# Mutating a nanobody against KHDC1-like protein

The target is rodent KHDC1-like protein: MGAWWTWPENFDAPLVFYLTEEQEKVIFGQGDAFLPCIEKHSHTLIQLEPWFTATSHTQVTVVGPPKAKQWLRNMVQYLGHQDARCQAQGLEMLQHVRSQPLTKEDLAFSFIACPDTVLLLS

The starting nanobody, numbered sequentially rather than by an antibody scheme: QVQLVESGGGLVQAGGSLRLSCAASGRTFNILLVGWFRQAPGKERDIVAAITSRTGLAYYADSVKGRFTISRDNAKNTVYLQMNSLKPEDTAVYYCNAYELLGNGVEVSESWGQGTQVTVSS

Co-folded model of the target and the binder:
């Protein structure tokens, strides 16, 4: 995790997704105030670009180790999920990455599905 | 593609200081990361430091921590490497490098400068 940026393969296949203004504020805070800490703690580089449409969206591009990108993808997916338990899981992930670096254990943990479904218990 | 030009190298006594500059030109708006590498005669090219373009997060090789500082001036599209407490072991050609996100949002391109010689005499 330390010098991840020295490995050229960590710049391959960037993760790209789009956020509404409200979603950007939830994840990165007002004026993107939490972008530096999320970038640092997730072991990634995150580029935000304006997406000029009728509704203001932001293109988010993430480079970094595959497990770090997948962790962030999972967090964003959970934050935007229709199910309240998935949303709560996403919020816990967000609060975690804002406050402290992701560990190897955090990155190794796999989220399979929302905890409120019967399929998660089988 | 971005073009990179290094400057500021030269001959300096051990214990002295130098400031290297890496000026970027061309399509500079999507630079993600600028790094400094060095190559001594007969050695492989080694990472020295890197800085994120948007958030200014800096990374350092262990061999230079506490002695070197990387910084940026985004208005001038220039990244600096302040090298203090120089040692003969720091003698090398110093190269700047940039990772740039292409306009398609899914490809990252790598660019290198031509290098600048730093020689530290005992």
């Amino acid at each position: 995790m330390g010098a991840w940026w020295t490995w050229p393969e960590n710049f391959d296949a960037p993760l790209v997704f789009y956020l509404t203004e409200e979603q950007e504020k939830v994840i990165f805070g007002q004026g993107d105030a939490f972008l530096p800490c999320i970038e640092k703690h997730s072991h990634t580089l995150i580029q935000l670009e304006p997406w000029f449409t009728a509704t203001s969206h932001t293109q988010v591009t993430v480079v970094g180790p595959p497990k770090a990108k997948q962790w962030l993808r999972n967090m964003v997916q959970y934050l935007g999920h229709q199910d309240a338990r998935c949303q709560a899981q996403g919020l816990e992930m967000l609060q975690h990455v804002r406050s402290q670096p992701l560990t190897k254990e955090d990155l190794a943990f796999s989220f399979i599905a929302c905890p409120d479904t019967v399929l998660l218990l089988s | 593609q971005v073009q990179l030009v290094e400057s500021g190298g030269g001959l300096v006594q051990a214990g002295g200081s130098l400031r290297l500059s890496c000026a970027a030109s061309g399509r500079t708006f999507n630079i993600l990361l600028v790094g400094w590498f060095r190559q001594a005669p007969g050695k492989e090219r080694d990472i020295v430091a890197a800085i994120t373009s948007r958030t200014g997060l800096a990374y350092y090789a262990d061999s230079v921590k506490g002695r070197f500082t990387i910084s940026r001036d985004n208005a001038k599209n220039t990244v600096y490497l302040q090298m203090n407490s120089l040692k003969p072991e720091d003698t090398a050609v110093y190269y700047c490098n940039a990772y740039e996100l292409l306009g398609n949002g899914v490809e990252v391109s790598e660019s290198w400068g031509q290098g600048t010689q730093v020689t530290v005499s005992s």

Every structure and binding outcome here comes from computation, and none has been measured.

## T52S and L57I

What do T52S and L57I, two conservative mutations in the binder's CDR2 loop, do together? Predicted affinity decreases. Neither the starting design nor this variant has a reliably modelled position on the target, so contacts cannot explain the difference. The starting design remains the parent sequence, the best so far and the base for further mutations.

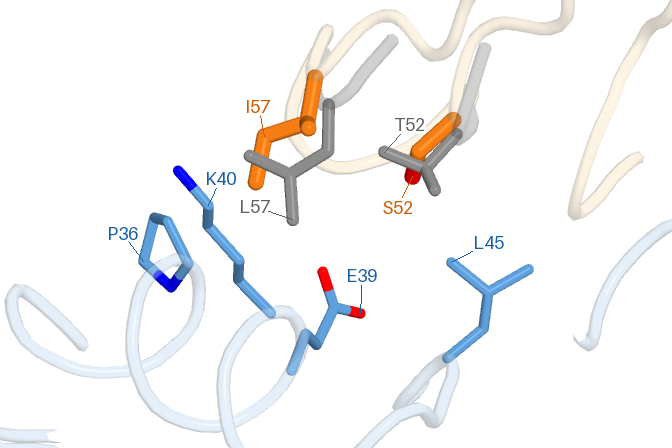
L57I and T52S with target P36, E39, K40 and L45, showing old side chains in gray, new ones in orange and target residues in blue. In every panel, a dashed line is a polar contact in that particular model; the text counts only contacts that most of the models share.

## T52S

How does T52S fare alone? It gives a predicted loss. Serine keeps threonine's hydroxyl and drops its methyl group, but with both placements uncertain, no particular contact can be blamed.

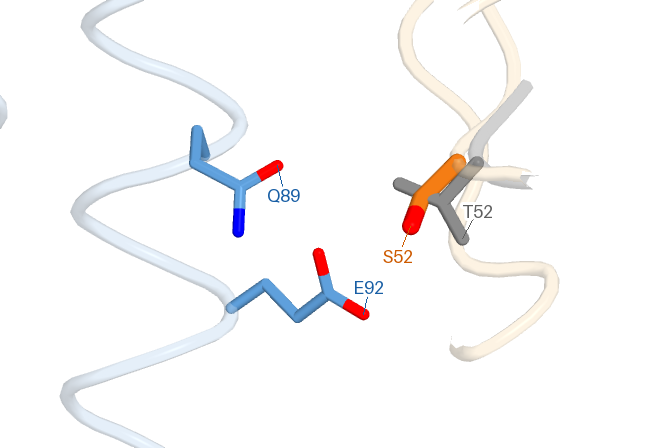
T52S with target Q89 and E92, with the two binders superimposed.

## T55R and Y99V

What about T55R in CDR2 with Y99V in CDR3? The pair is predicted to weaken binding. One adds a long, positively charged side chain and the other removes an aromatic ring. The binder still has no dependable placement, so the cause stays open.

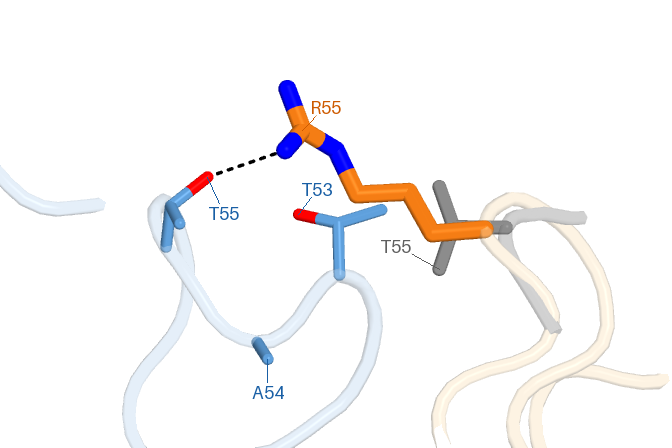
Binder mutation T55R with the target's T53, A54 and T55, with the two binders superimposed.

## L57I and L102S

What happens when L57I is paired with L102S in CDR3? Predicted affinity increases, and this variant becomes the parent sequence.

The binder now takes up a well-defined position, with I57 resting against target K40. Isoleucine may suit the hydrocarbon stretch of that helix lysine. Binder S102 makes no consistent contact, though a small polar residue could change how its loop behaves. The variant does not separate the two contributions.

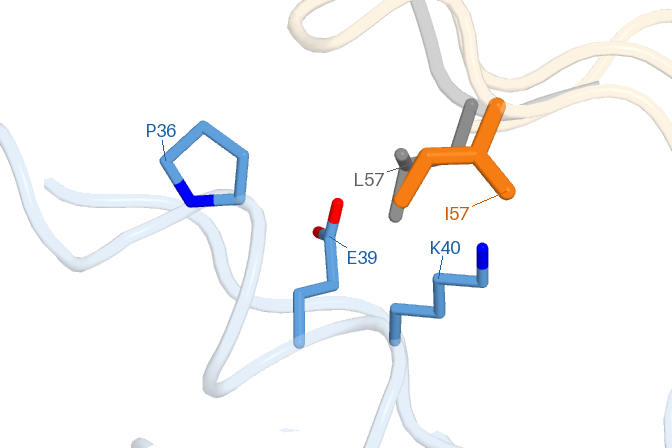
L57I with target P36, E39 and K40.

## T52K

How does a positive charge in CDR2, T52K, affect things? Predicted affinity is essentially unchanged, and the parent sequence stays.

Binder T52 lies against target L45. K52 keeps that contact, forms a salt bridge with target E39 and hydrogen-bonds to the backbone of target I46, while binder R54 gains a salt bridge with target E49. However, binder T55 loses its contact with target P36 and its hydrogen bond to E39, and I57 comes off target K40. The gains and losses appear to cancel.

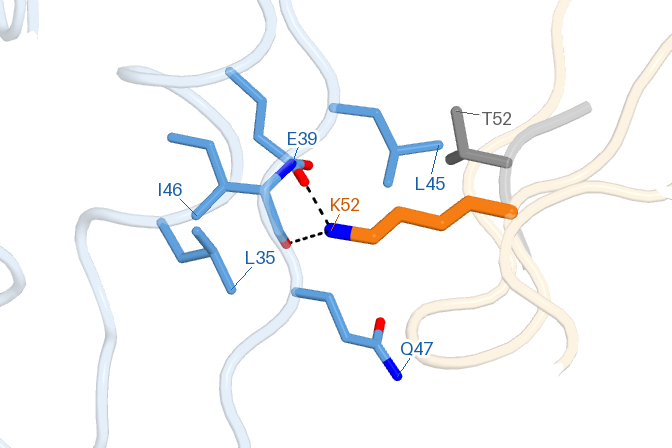
T52K with target L35, E39, L45, I46 and Q47.

## L32Q, Y59F and E107H

What if all three CDRs change at once, through L32Q, Y59F and E107H? The result is a large predicted loss, and the binder's position becomes uncertain.

In the parent sequence, L32 grazes target L45, Q47 and V63, Y59 sits against target W5, and E107 brushes target P14. A polar glutamine might suit that mostly nonpolar strand surface poorly, or the tyrosine hydroxyl might matter, but neither effect is isolated.

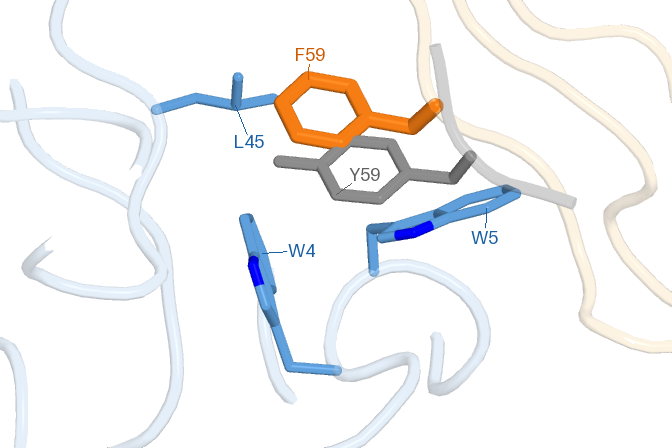
Y59F with target W4, W5 and L45.

## Y59F, G105I and V108I

How does Y59F do alongside G105I and V108I in CDR3? Predicted affinity is much lower, with no trustworthy placement.

Before the change, binder Y59 contacts target W5, V108 contacts target F11, and G105 skims target P14, V16, Q59 and T61. The isoleucines add bulk close to the target and may crowd the loop. Y59F is shared with the previous variant, so it also remains a suspect.

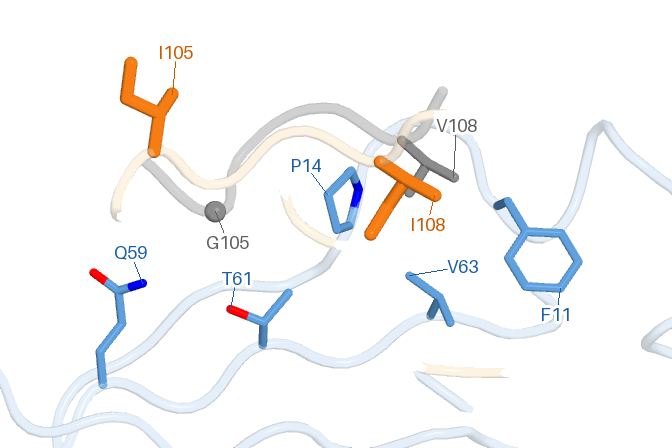
V108I and G105I with target F11, P14, Q59, T61 and V63.

## T52S with I57 and S102 in place

What does T52S do in the current parent sequence? This time it is predicted to strengthen binding, and it is carried forward.

Where T52 leaned on target L45, S52 hydrogen-bonds to target E39. Both side chains have a hydroxyl, so losing the methyl may let it turn toward the carboxylate. The same mutation gave a predicted loss in the starting design, which suggests that its value depends on the binder already sitting at this site.

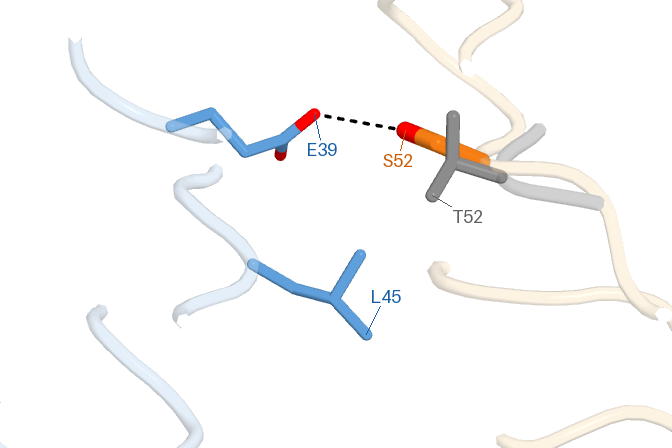
T52S with target E39 and L45.

## F29S, S53G and A58P

What comes of F29S in CDR1 with S53G and A58P in CDR2? They bring a large predicted gain, and all three join the parent sequence.

Binder F29 only grazed target Q47, whereas S29 hydrogen-bonds to it through the binder's backbone. Binder Y59 also gains a contact with target W4. Positions 53 and 58 make no lasting contact before or after, but glycine permits unusual backbone angles and proline restricts them, so they may reshape CDR2. The credit belongs to the set.

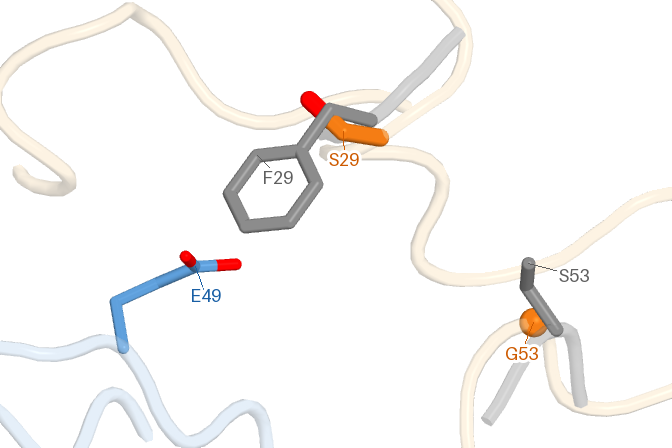
F29S and S53G with target E49.

## G105T, E107T and V108L

How does CDR3 respond to G105T, E107T and V108L? Predicted affinity drops sharply, and the modelled complex becomes unreliable.

In the parent sequence, the G105 backbone hydrogen-bonds to target T61, E107 lightly touches target P14, and V108 nestles against target F11 and P14. Threonine could restrict the backbone at 105, and leucine could be too long for valine's place, though the effects cannot be separated.

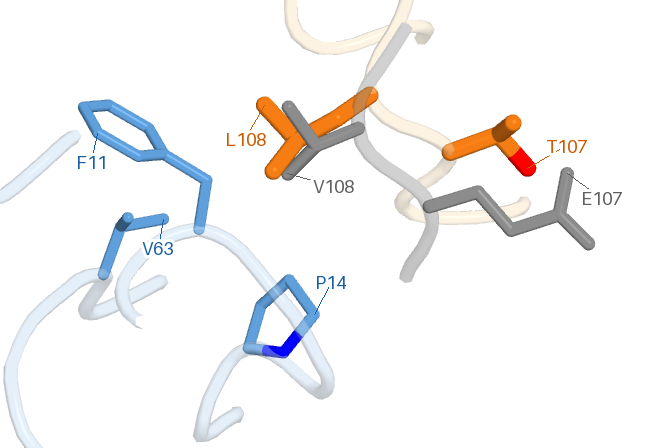
V108L and E107T with target F11, P14 and V63.

## S52T, E100V and V108G

What follows from reverting S52T while adding E100V and V108G in CDR3? The combination is expected to hurt badly, and it leaves no clear binding position.

It replaces the serine that bonds to target E39 and removes the side chain that meets target F11 and P14. Either could be costly. Binder E100 has no stable contact to lose.

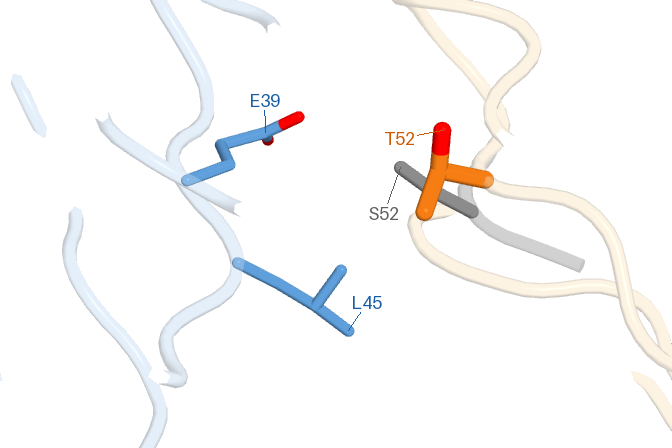
S52T with target E39 and L45.

## E110G

What does the single CDR3 mutation E110G do? It causes a large predicted loss, and the binder can no longer be placed with confidence.

Binder E110 has no consistent target contact, so the interface offers no explanation. An indirect effect on the shape of this version of the loop is possible.

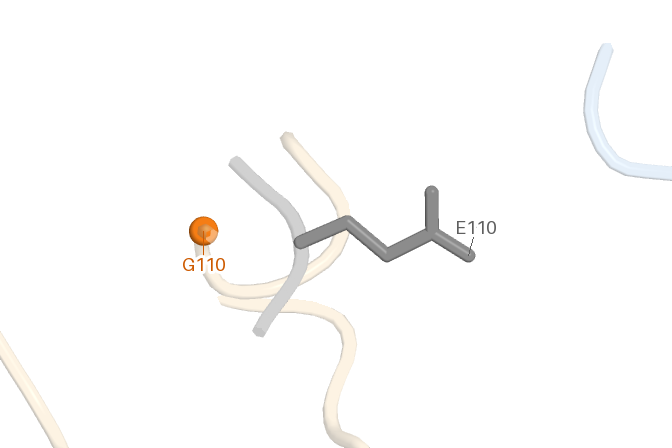
E110G on superimposed binders, with no target residue near enough to draw.

## L33V and I57L

How do two hydrophobic swaps, L33V in CDR1 and I57L in CDR2, turn out? They are predicted to weaken binding greatly, leaving the placement in doubt.

Binder L33 contacts target F11 and L45, while I57 contacts target P36 and K40. The shorter valine may fail to reach its nonpolar partners, and leucine branches differently from isoleucine. Either change in shape could contribute.

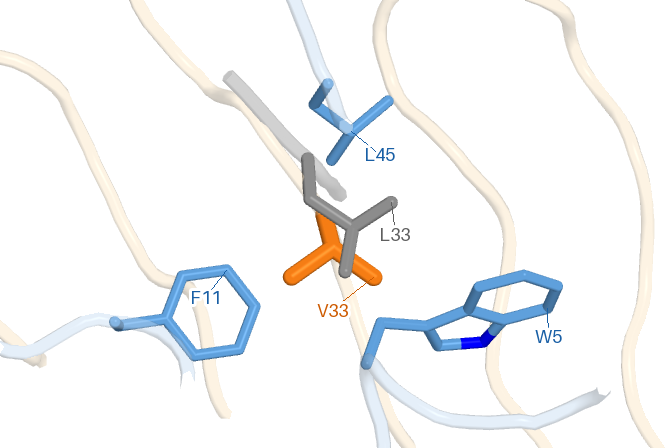
L33V with target W5, F11 and L45.

## L32Y, T55F and Y99I

What about redistributing aromatic rings with L32Y, T55F and Y99I? Predicted affinity decreases steeply, and no convincing complex emerges.

All three binder positions touch the target in the parent sequence. L32 meets target L45 and V63, Y99 meets target F11, and T55 fits against target L35, P36 and E39, hydrogen-bonding to the last. Phenylalanine's side chain cannot make that bond, though extra bulk at 32 or the missing ring at 99 may matter too.

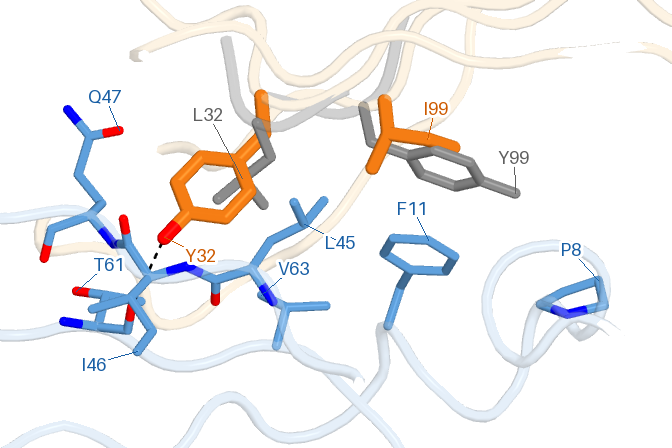
L32Y and Y99I with target P8, F11, L45, I46, Q47, T61 and V63.

## I57L

What does I57L do by itself? Predicted affinity is lower, so isoleucine stays.

Binder L57 still reaches target K40 but loses target P36, and binder Y59 loses target W4. Isoleucine's branch near the backbone seems to fit this helix better. The predicted loss is smaller than for the earlier pair, suggesting that L33V added a cost there.

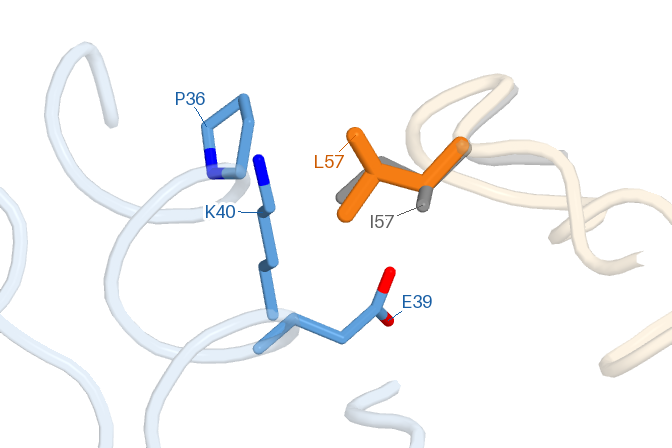
I57L with target P36, E39 and K40.

## E100V, G105T and E110G

What happens when E100V, G105T and E110G come together in CDR3? They yield a predicted gain, and the parent sequence takes all three.

The contacts do not explain it. Binder G105's backbone hydrogen bond to target T61 gives way to a glancing contact between T105 and target P14. V108 stops packing against target F11 and P14, L32 loosens from target L45, and positions 100 and 110 still make no regular contact. Each mutation previously appeared in a large predicted loss, E110G on its own, so their effects seem to depend on the rest of the loop.

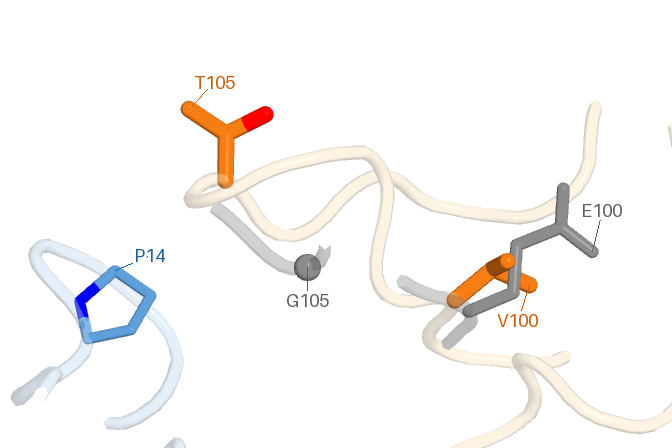
G105T and E100V with target P14, with the two binders superimposed.

## L32R

How does a charge in CDR1, L32R, fare? Predicted affinity is far lower, and the binder's placement is no longer dependable.

Binder L32 only brushes target L45, Q47 and V63, yet its identity matters. Arginine is probably too long or too polar for this largely hydrophobic patch.

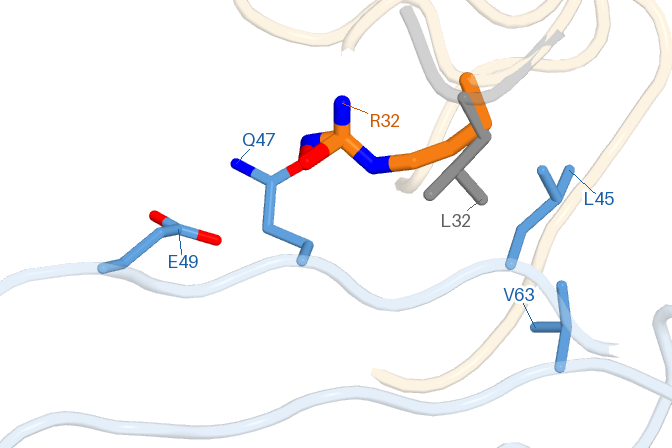
L32R with target L45, Q47, E49 and V63.

## L33S and I57W

What results from shrinking one side chain and enlarging another, with L33S and I57W? The pair is expected to hurt severely, with no well-defined complex.

Serine removes the hydrocarbon that binder L33 sets against target F11 and L45. Tryptophan may overfill the place I57 occupies beside target P36 and K40. Either could be responsible, and neither is kept.

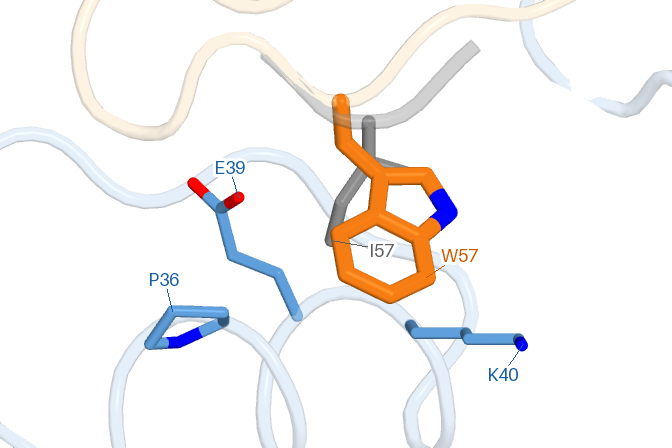
I57W with target P36, E39 and K40.

## What this target wants from a binder

The best design carries F29S, T52S, S53G, L57I, A58P, E100V, L102S, G105T and E110G. Its predicted affinity is far higher than the starting design's, and its interface is modelled with confidence.

Its sequence is: QVQLVESGGGLVQAGGSLRLSCAASGRTSNILLVGWFRQAPGKERDIVAAISGRTGIPYYADSVKGRFTISRDNAKNTVYLQMNSLKPEDTAVYYCNAYVLSGNTVEVSGSWGQGTQVTVSS

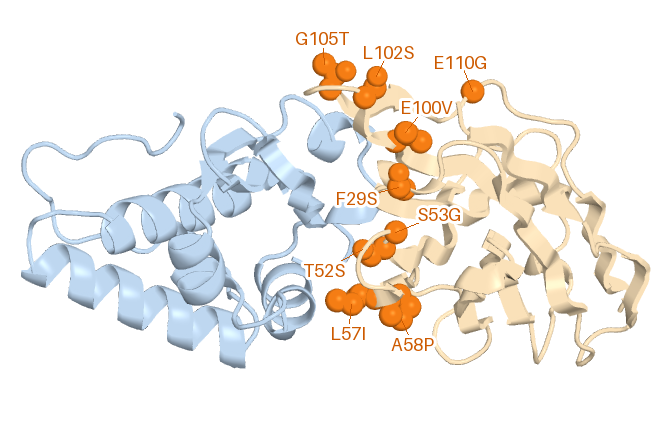
The final complex, with the target in pale blue, the binder in pale orange and side chains that differ from the start as orange spheres.

Against the target helix bearing L35, P36, E39 and K40, the predictions favor small hydroxyl side chains and closely fitted hydrocarbon in CDR2. Binder S52 and T55 both hydrogen-bond to E39, and I57 covers P36 and K40. Single mutations support serine over threonine at 52, once the binder sits at this site, and isoleucine over leucine at 57. Binder R54 lies along target L35 and hydrogen-bonds to the backbone of target L48.

Around the target's aromatic residues, the predictions favor hydrophobic and aromatic partners. Binder L33, Y99 and V106 gather around target F11, with L33 also reaching target L45. Binder Y59 meets target W4 and W5, A50 meets W5, and framework residue I47 meets target W5 and T6.

On the target's strands, the binder's S29 backbone bonds to Q47, binder L101 rests on Q47 and T61, and binder N104 rests on V16. Leucine is favored at nearby position 32, where every variant with a replacement shows a large predicted loss.

The predictions argue against arginine at 32 and show no net benefit from lysine at 52, despite its salt bridge. Less certainly, because the mutations came in groups, they disfavor shrinking L33, placing large rings at 55 or 57, and replacing Y59, Y99 or V108. In CDR3, they favor V100, T105 and G110 as a set, which is a reason to judge each mutation in the sequence that will carry it.